The starting design was a 93-residue minibinder that lay with its second and third helices against a largely helical face of a DUF2188 domain-containing protein from Bacillaceae. All structures and binding outcomes described here were computed, not measured.

Target sequence: MSWTKNDYPNSMKNLPEATRNKAIEIANALLDDQYDEGRAIAIATSQAEKMKNENQEMYHVVPHDDKWAIKKENSNEVDEIFTTKQEAMEKGHSLIKTEDVHLTIHRQDGTIERVQNQGS

Starting binder sequence: SLSDRDRRRIRRLYEEILRLLTRFFSRRTAESLVRDFLSAFEGHGDDRQLVRIIFRVTLRMEGVELKDSRVRRLFREVFDLAEELYDVMARAR

Helix 2 made mostly polar contacts with the target's Gln47, Lys50, Glu54 and Asn55. Helix 3 laid the binder's Leu50, Ile53, Ile54, Val57 and Met61 against a patch that included the target's Ile26, Ala29, Leu30 and Ile43. Each variant was built on and compared with the best design so far, called the template.

## Variant 1: Ser32Arg

The binder carrying Ser32Arg was predicted to far outperform the starting design and became the template. On helix 2, serine had hydrogen-bonded to the target's Glu54, whereas arginine only packed against it. The binder shifted, giving up salt bridges to the target's Glu54 and Lys50, while its Asp36 settled against Met51 and its Ser39 reached Gln47 and Lys50. The benefit probably came from this reseating.

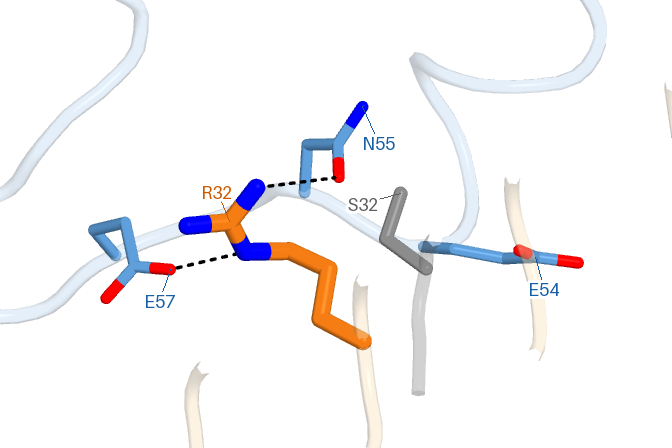
Ser32Arg near target Glu54, Asn55 and Glu57, with the old binder laid onto the new pose, the old side chain gray, the new one orange and target residues blue. These views use one predicted model apiece and draw its polar contacts as dashes; a bond that most other predictions lack is treated as absent in the text.

## Variant 2: Ser39Ile

Grafting Ser39Ile onto the template left its predicted grip about the same, and the edit was set aside. Isoleucine could not keep serine's hydrogen bond to the target's Gln47, but still packed against Lys50 as the pose shifted. That bond appeared dispensable.

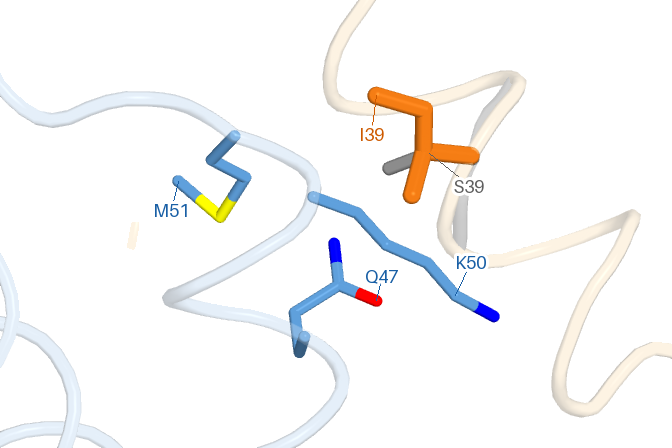
Ser39Ile near target Gln47, Lys50 and Met51, with the old binder laid onto the new pose.

## Variant 3: Arg35Gln/Glu42Asp/Leu50Phe

Arg35Gln/Glu42Asp/Leu50Phe greatly weakened predicted binding and was rejected. The binder's Arg35 and Glu42 had only grazed the target, whereas its Leu50 had nestled among the target's Leu30, Tyr35 and Ile43. A phenyl ring may have been too bulky there, but no reliable pose emerged to support this.

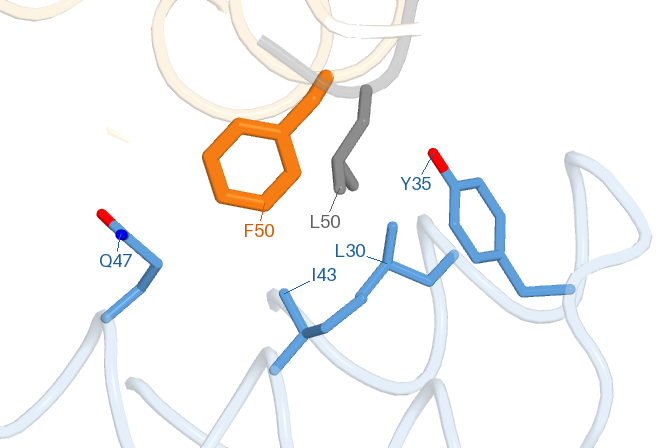
Leu50Phe with target Leu30, Tyr35, Ile43 and Gln47.

## Variant 4: Asp36Asn

With Asp36Asn, the binder was predicted to underperform the template, which was retained. Both side chains packed against the target's Met51. The binder's Arg35 gained a hydrogen bond to the backbone of target Glu54, while its Val57 left Ala29. Aspartate was preferred to its neutral counterpart, although the local contacts did not show why.

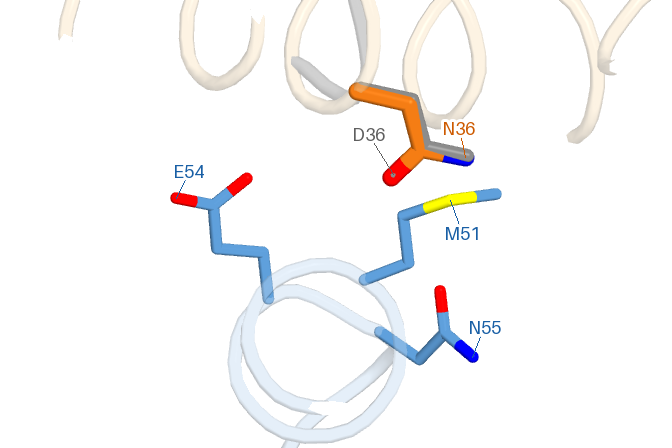
Asp36Asn near target Met51, Glu54 and Asn55, with the old binder laid onto the new pose.

## Variant 5: Arg28Phe/Arg35Glu/Asp36Glu

Introducing Arg28Phe/Arg35Glu/Asp36Glu loosened the predicted grip, and the edits were dropped. Binder positions 28 and 35 remained peripheral, while the longer Glu36 formed a salt bridge with the target's Lys22. In the shifted pose, however, the binder's Ser39, Leu50 and Val57 lost contact with the target's Gln47, Tyr35 and Ala29, respectively. The new ion pair apparently did not compensate.

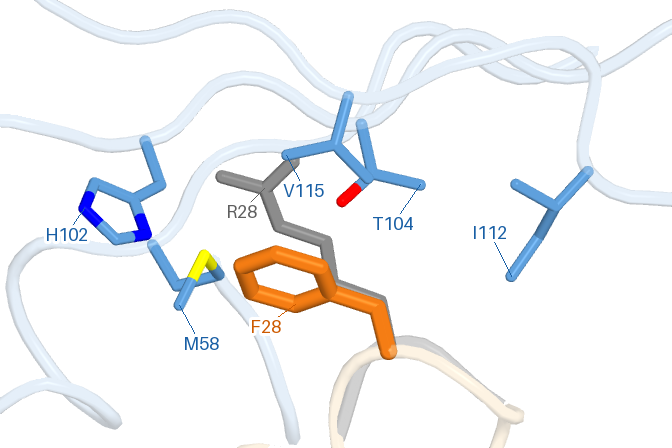
Arg28Phe near target Met58, His102 and Ile112, with the old binder laid onto the new pose.

## Variant 6: Tyr14Leu/Asp36Ser/Lys67Ser

Tyr14Leu/Asp36Ser/Lys67Ser sharply reduced predicted binding and was discarded. Of these binder positions, only 36 touched the target, exchanging packing on Met51 for a hydrogen bond to Asn55. Helix 2 shifted and lost contacts with the target's Ile43, Gln47 and Lys50. Removing the aspartate was a plausible cause, though replacing Tyr14 could also have disturbed the binder's fold.

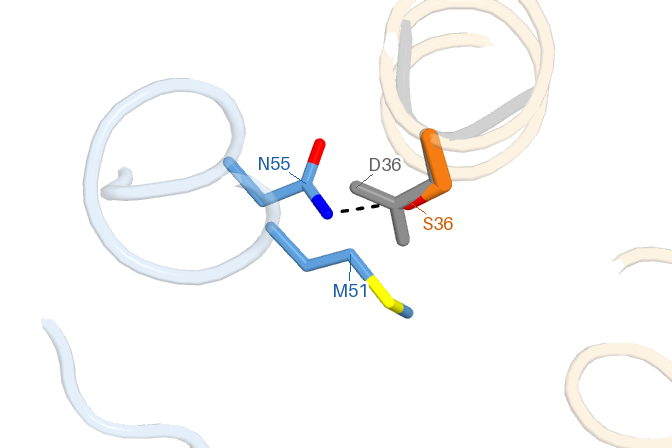
Asp36Ser near target Met51 and Asn55, with the old binder laid onto the new pose.

## Variant 7: Ala40Val/Ile54Thr/Arg60Gln

The binder bearing Ala40Val/Ile54Thr/Arg60Gln was predicted to fall far short of the template and was not kept. Val40 pressed more closely on the target's Gln47, but the smaller, polar Thr54 retained little of isoleucine's packing there. Gln60 lost arginine's light contact with the target's Glu25 and Ala29. The pose moved and the binder's Val57 left Ala29, suggesting that helix 3 sat less snugly.

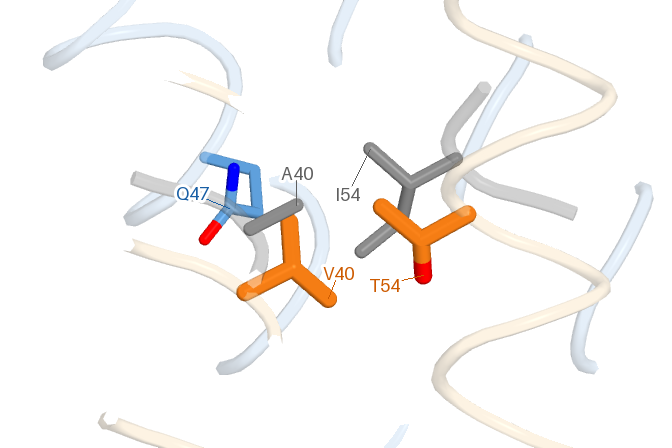
Ile54Thr and Ala40Val with target Gln47.

## Variant 8: Ser39Ile/His44Phe/Gln49Asn

Adding Ser39Ile/His44Phe/Gln49Asn improved the predicted grip, and this variant became the template. Ile39 packed against the target's Lys50, Met51 and Glu54, whose side chains all offer nonpolar carbon. Phe44 replaced histidine with a more hydrophobic ring against the target's Ile43, and Asn49 preserved the hydrogen bond to Asp33. The binder shifted and gained hydrogen bonds to the target's Asn55 and Gln47, although its Arg32 approached the like-charged Lys22. Since Ser39Ile alone had made little difference, the gain presumably needed at least one of its companions.

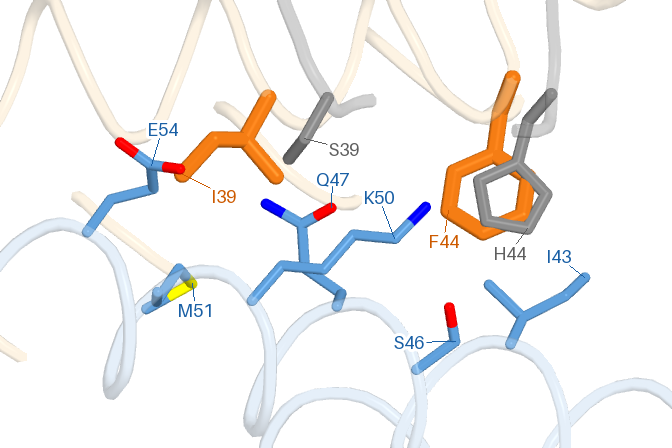
Ser39Ile and His44Phe with target Ile43, Lys50, Met51 and Glu54.

## Variant 9: Gly43Gln/Leu50Ala/Ile53Val

Gly43Gln/Leu50Ala/Ile53Val strengthened predicted binding and was carried forward as the template. Where glycine had scarcely reached the target, Gln43 hydrogen-bonded to Ser46 and Gln47 and packed against Ser46 and Lys50. On helix 3, Ala50 gave up the target's Leu30 and Ile43 but kept Tyr35, adding a backbone hydrogen bond to it. Val53 released that tyrosine while still covering Ala29, Leu30 and Asp33.

The binder's Asp47 also came to rest on target Tyr35, and its Arg32 was no longer close to Lys22. Smaller side chains may have made room for the tyrosine, but their contribution could not be separated from that of Gln43.

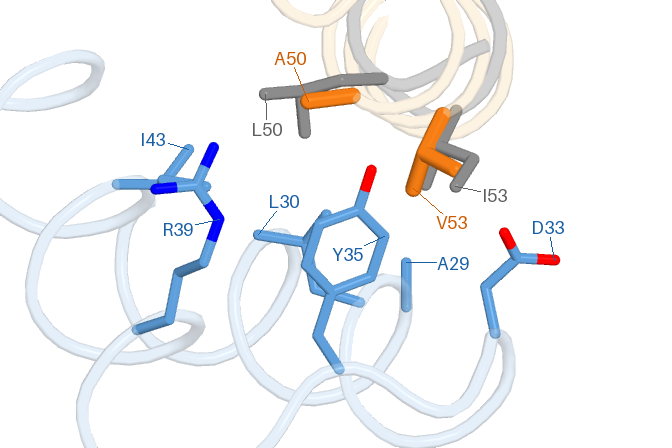
Ile53Val and Leu50Ala with target Ala29, Leu30, Asp33, Tyr35 and Ile43.

## Variant 10: Arg11Glu/Leu38Ala/Met89Lys

With Arg11Glu/Leu38Ala/Met89Lys, the binder was predicted roughly to match the template, which stayed in place. These positions, on helices 1, 2 and 4, made no lasting target contact before or after, which probably explained the tolerance.

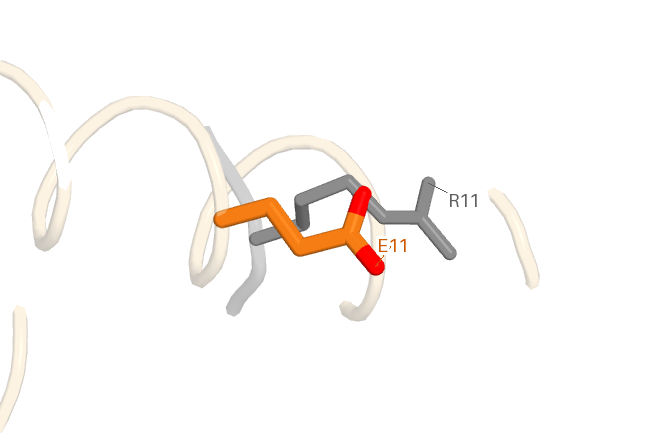
Arg11Glu, with no target residue close enough to be drawn.

## Variant 11: Arg32Lys/Ile39Val/Val57Ile

Grafting Arg32Lys/Ile39Val/Val57Ile onto the template left its predicted grip essentially unchanged, and the edits were not adopted. Despite a shift in pose, Lys32 still packed on the target's Asn55, though near the like-charged Lys22. Val39 kept the target's Lys50 but lost Glu54, and Ile57 covered Glu25, Ile26 and Ala29 as valine had. These conservative exchanges preserved most of the packing.

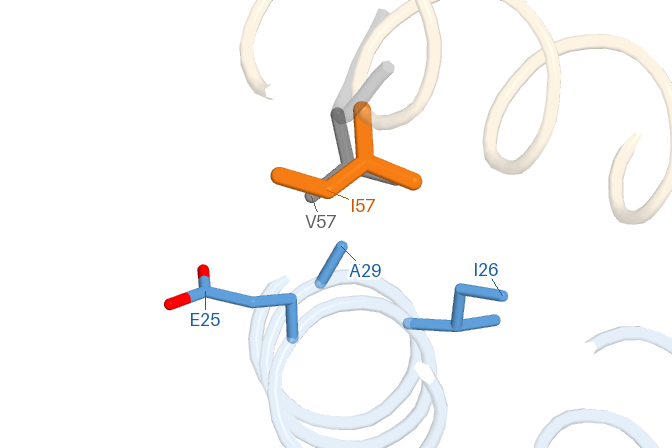
Val57Ile with target Glu25, Ile26 and Ala29.

## Variant 12: Phe44Val/Asp47Ser/Ile54Val

Phe44Val/Asp47Ser/Ile54Val greatly weakened predicted binding and was rejected. In the loop between helices 2 and 3, Asp47 had formed a salt bridge with the target's Arg39 while packing on and hydrogen-bonding to Tyr35. Serine kept only the hydrogen bond. The valines still touched the target's Ile43 and Gln47, but the binder shifted and lost hydrogen bonds to Gln47. New salt bridges from its Asp46 and Arg60 apparently could not offset the shortened side chains.

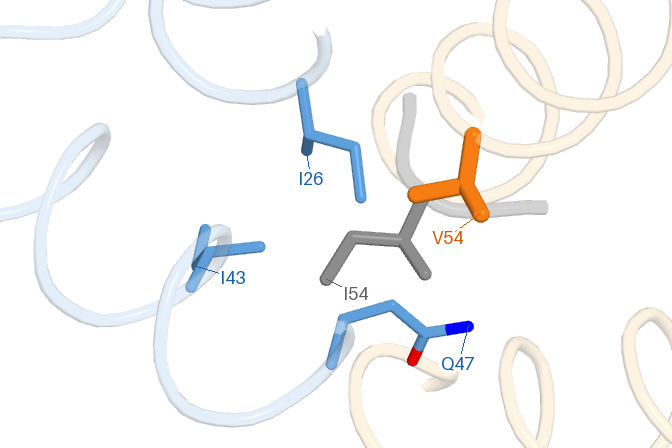
Ile54Val with target Ile26, Ile43 and Gln47.

## Variant 13: Phe44Ile/Asp47Ala/Met61Gln

The binder carrying Phe44Ile/Asp47Ala/Met61Gln was predicted to bind far less well than the template and was dropped. The edits removed the ring facing the target's Ile43, the carboxylate paired with Arg39, and the methionine lying against Lys22 and Glu25. Any of these might have mattered, but without a dependable pose the new contacts could not be assessed.

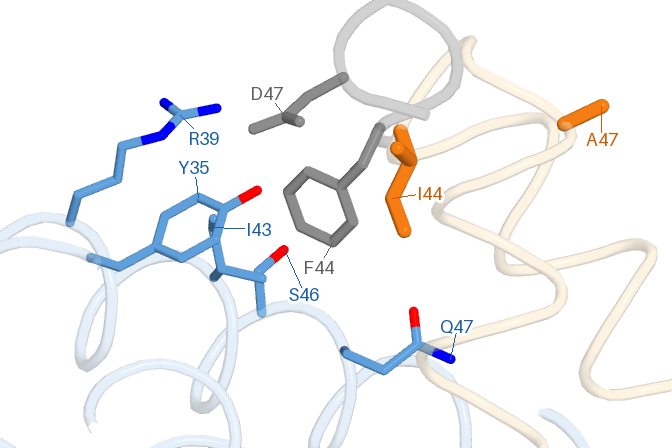
Phe44Ile and Asp47Ala near target Tyr35, Arg39 and Ile43, with the variant laid onto the earlier design's pose.

## Variant 14: Ile54Val/Arg56Leu/Val57Leu

Introducing Ile54Val/Arg56Leu/Val57Leu on helix 3 loosened the predicted grip severely, so the template stood. Val54 still met the target's Gln47, and position 56 stayed out of contact. Leu57 lost the target's Ala29, and the binder's Met61 lost Glu25. Leucine branches farther from the backbone than valine or isoleucine and may have fitted poorly, though shortening Ile54 was also a suspect.

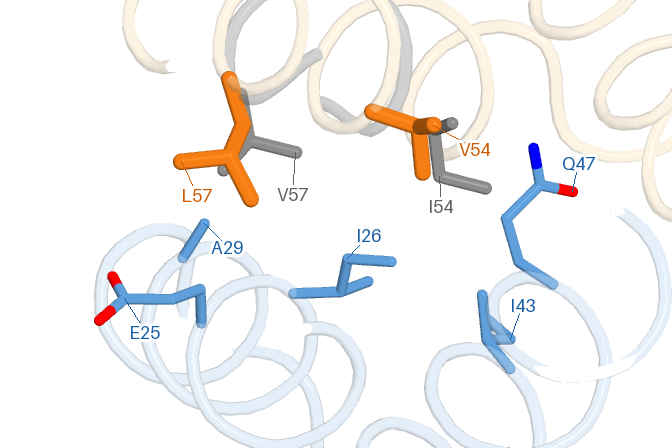
Val57Leu and Ile54Val with target Glu25, Ile26, Ala29, Ile43 and Gln47.

## Variant 15: Gly45Arg/Ser69Arg/Asp80Arg

Gly45Arg/Ser69Arg/Asp80Arg left predicted binding about as it was and was not retained. The arginines, in a loop and on helix 4, engaged the target no more than the residues they replaced. Extra positive charge outside the interface seemed to offer nothing.

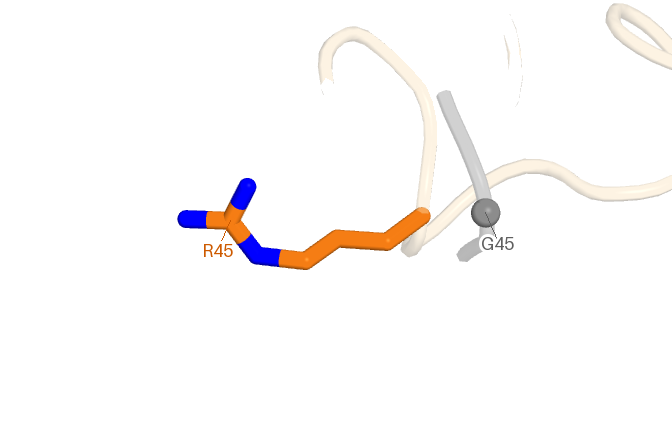
Gly45Arg, with the old binder laid onto the new pose and no target residue close enough to be drawn.

## Variant 16: Glu84Gln

With Glu84Gln, the binder was predicted to perform much like the template, which was kept. Neither side chain made a steady target contact from helix 4, so the charge probably had little bearing on the interface.

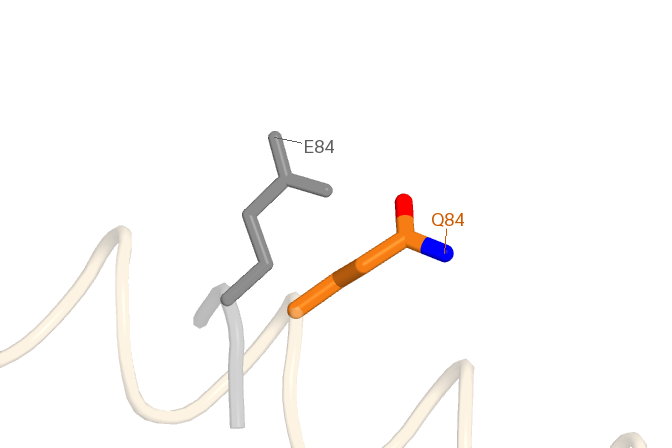
Glu84Gln, with no target residue close enough to be drawn.

## Variant 17: Val57Trp

Grafting Val57Trp onto the template loosened its predicted grip, and the edit was discarded. Tryptophan kept the target's Glu25 and Ile26 and reached Lys22 and Met51, but it lost Ala29, while the binder's Met61 lost Lys22. The broad ring seemingly traded a close fit for a wider reach.

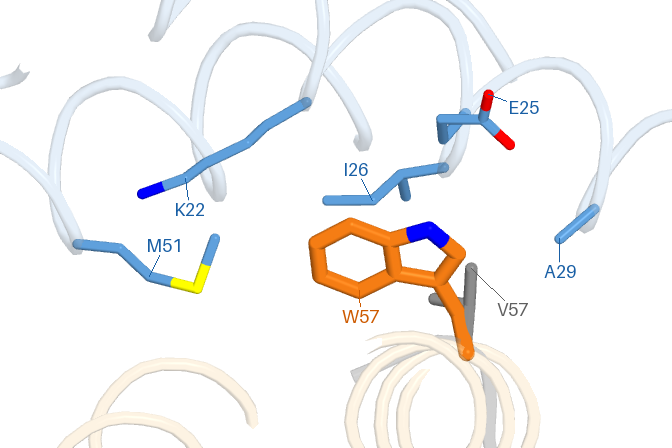
Val57Trp with target Lys22, Glu25, Ile26, Ala29 and Met51.

## Variant 18: Asp47Ile/Val57Ala/Arg60Ser

Asp47Ile/Val57Ala/Arg60Ser sharply weakened predicted binding and was rejected. Isoleucine could not supply aspartate's polar bonds to the target's Tyr35 and Arg39, and the other edits shortened side chains facing Glu25 and Ala29. No trustworthy pose was obtained, so these remained only possible causes.

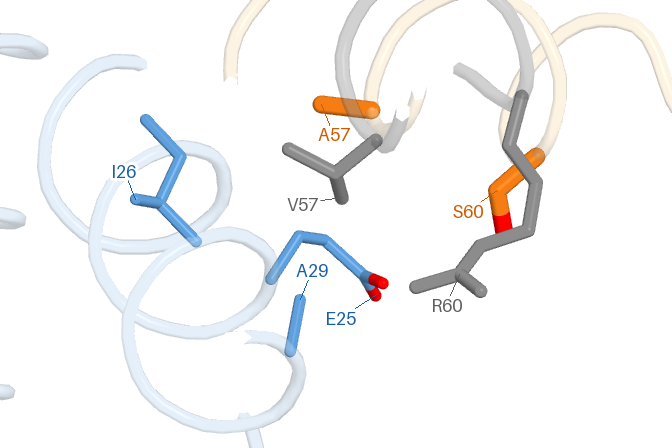
Val57Ala and Arg60Ser near target Glu25, Ile26 and Ala29, with the variant laid onto the earlier design's pose.

## The resulting design

The best design was variant 9, which carried Ser32Arg/Ser39Ile/Gly43Gln/His44Phe/Gln49Asn/Leu50Ala/Ile53Val. It had a confidently modelled interface and was predicted to bind far better than the starting design.

Final binder sequence: SLSDRDRRRIRRLYEEILRLLTRFFSRRTAERLVRDFLIAFEQFGDDRNAVRVIFRVTLRMEGVELKDSRVRRLFREVFDLAEELYDVMARAR

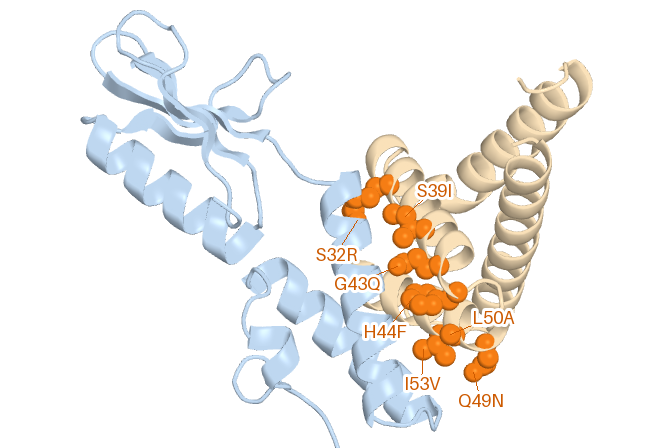
The whole final complex, with the target pale blue, the binder pale orange and side chains that differ from the start as orange spheres.

On helix 2, the predictions favored arginine over serine at binder position 32, with lysine tolerated in one combination, and aspartate at 36 against the target's Met51 and Asn55. They also favored, as parts of combined edits, a branched nonpolar residue at 39 against Lys50, glutamine at 43 bonding to Ser46 and Gln47, and phenylalanine at 44 against Ile43.

In the loop and helix 3, the favored arrangement paired the binder's Asp47 with the target's Arg39 and Tyr35, and its Asn49 with Asp33 and Tyr35. Compact nonpolar packing followed, from the binder's Ala50, Val53, Ile54, valine or isoleucine at 57, and Met61. Every variant that replaced binder Phe44, Asp47 or Ile54 fared far worse, although none isolated those edits. The predictions argued against neutralizing Asp36, placing a large ring at 57, or letting that position lose the target's Ala29, and they gave no reward for edits confined to positions outside the interface.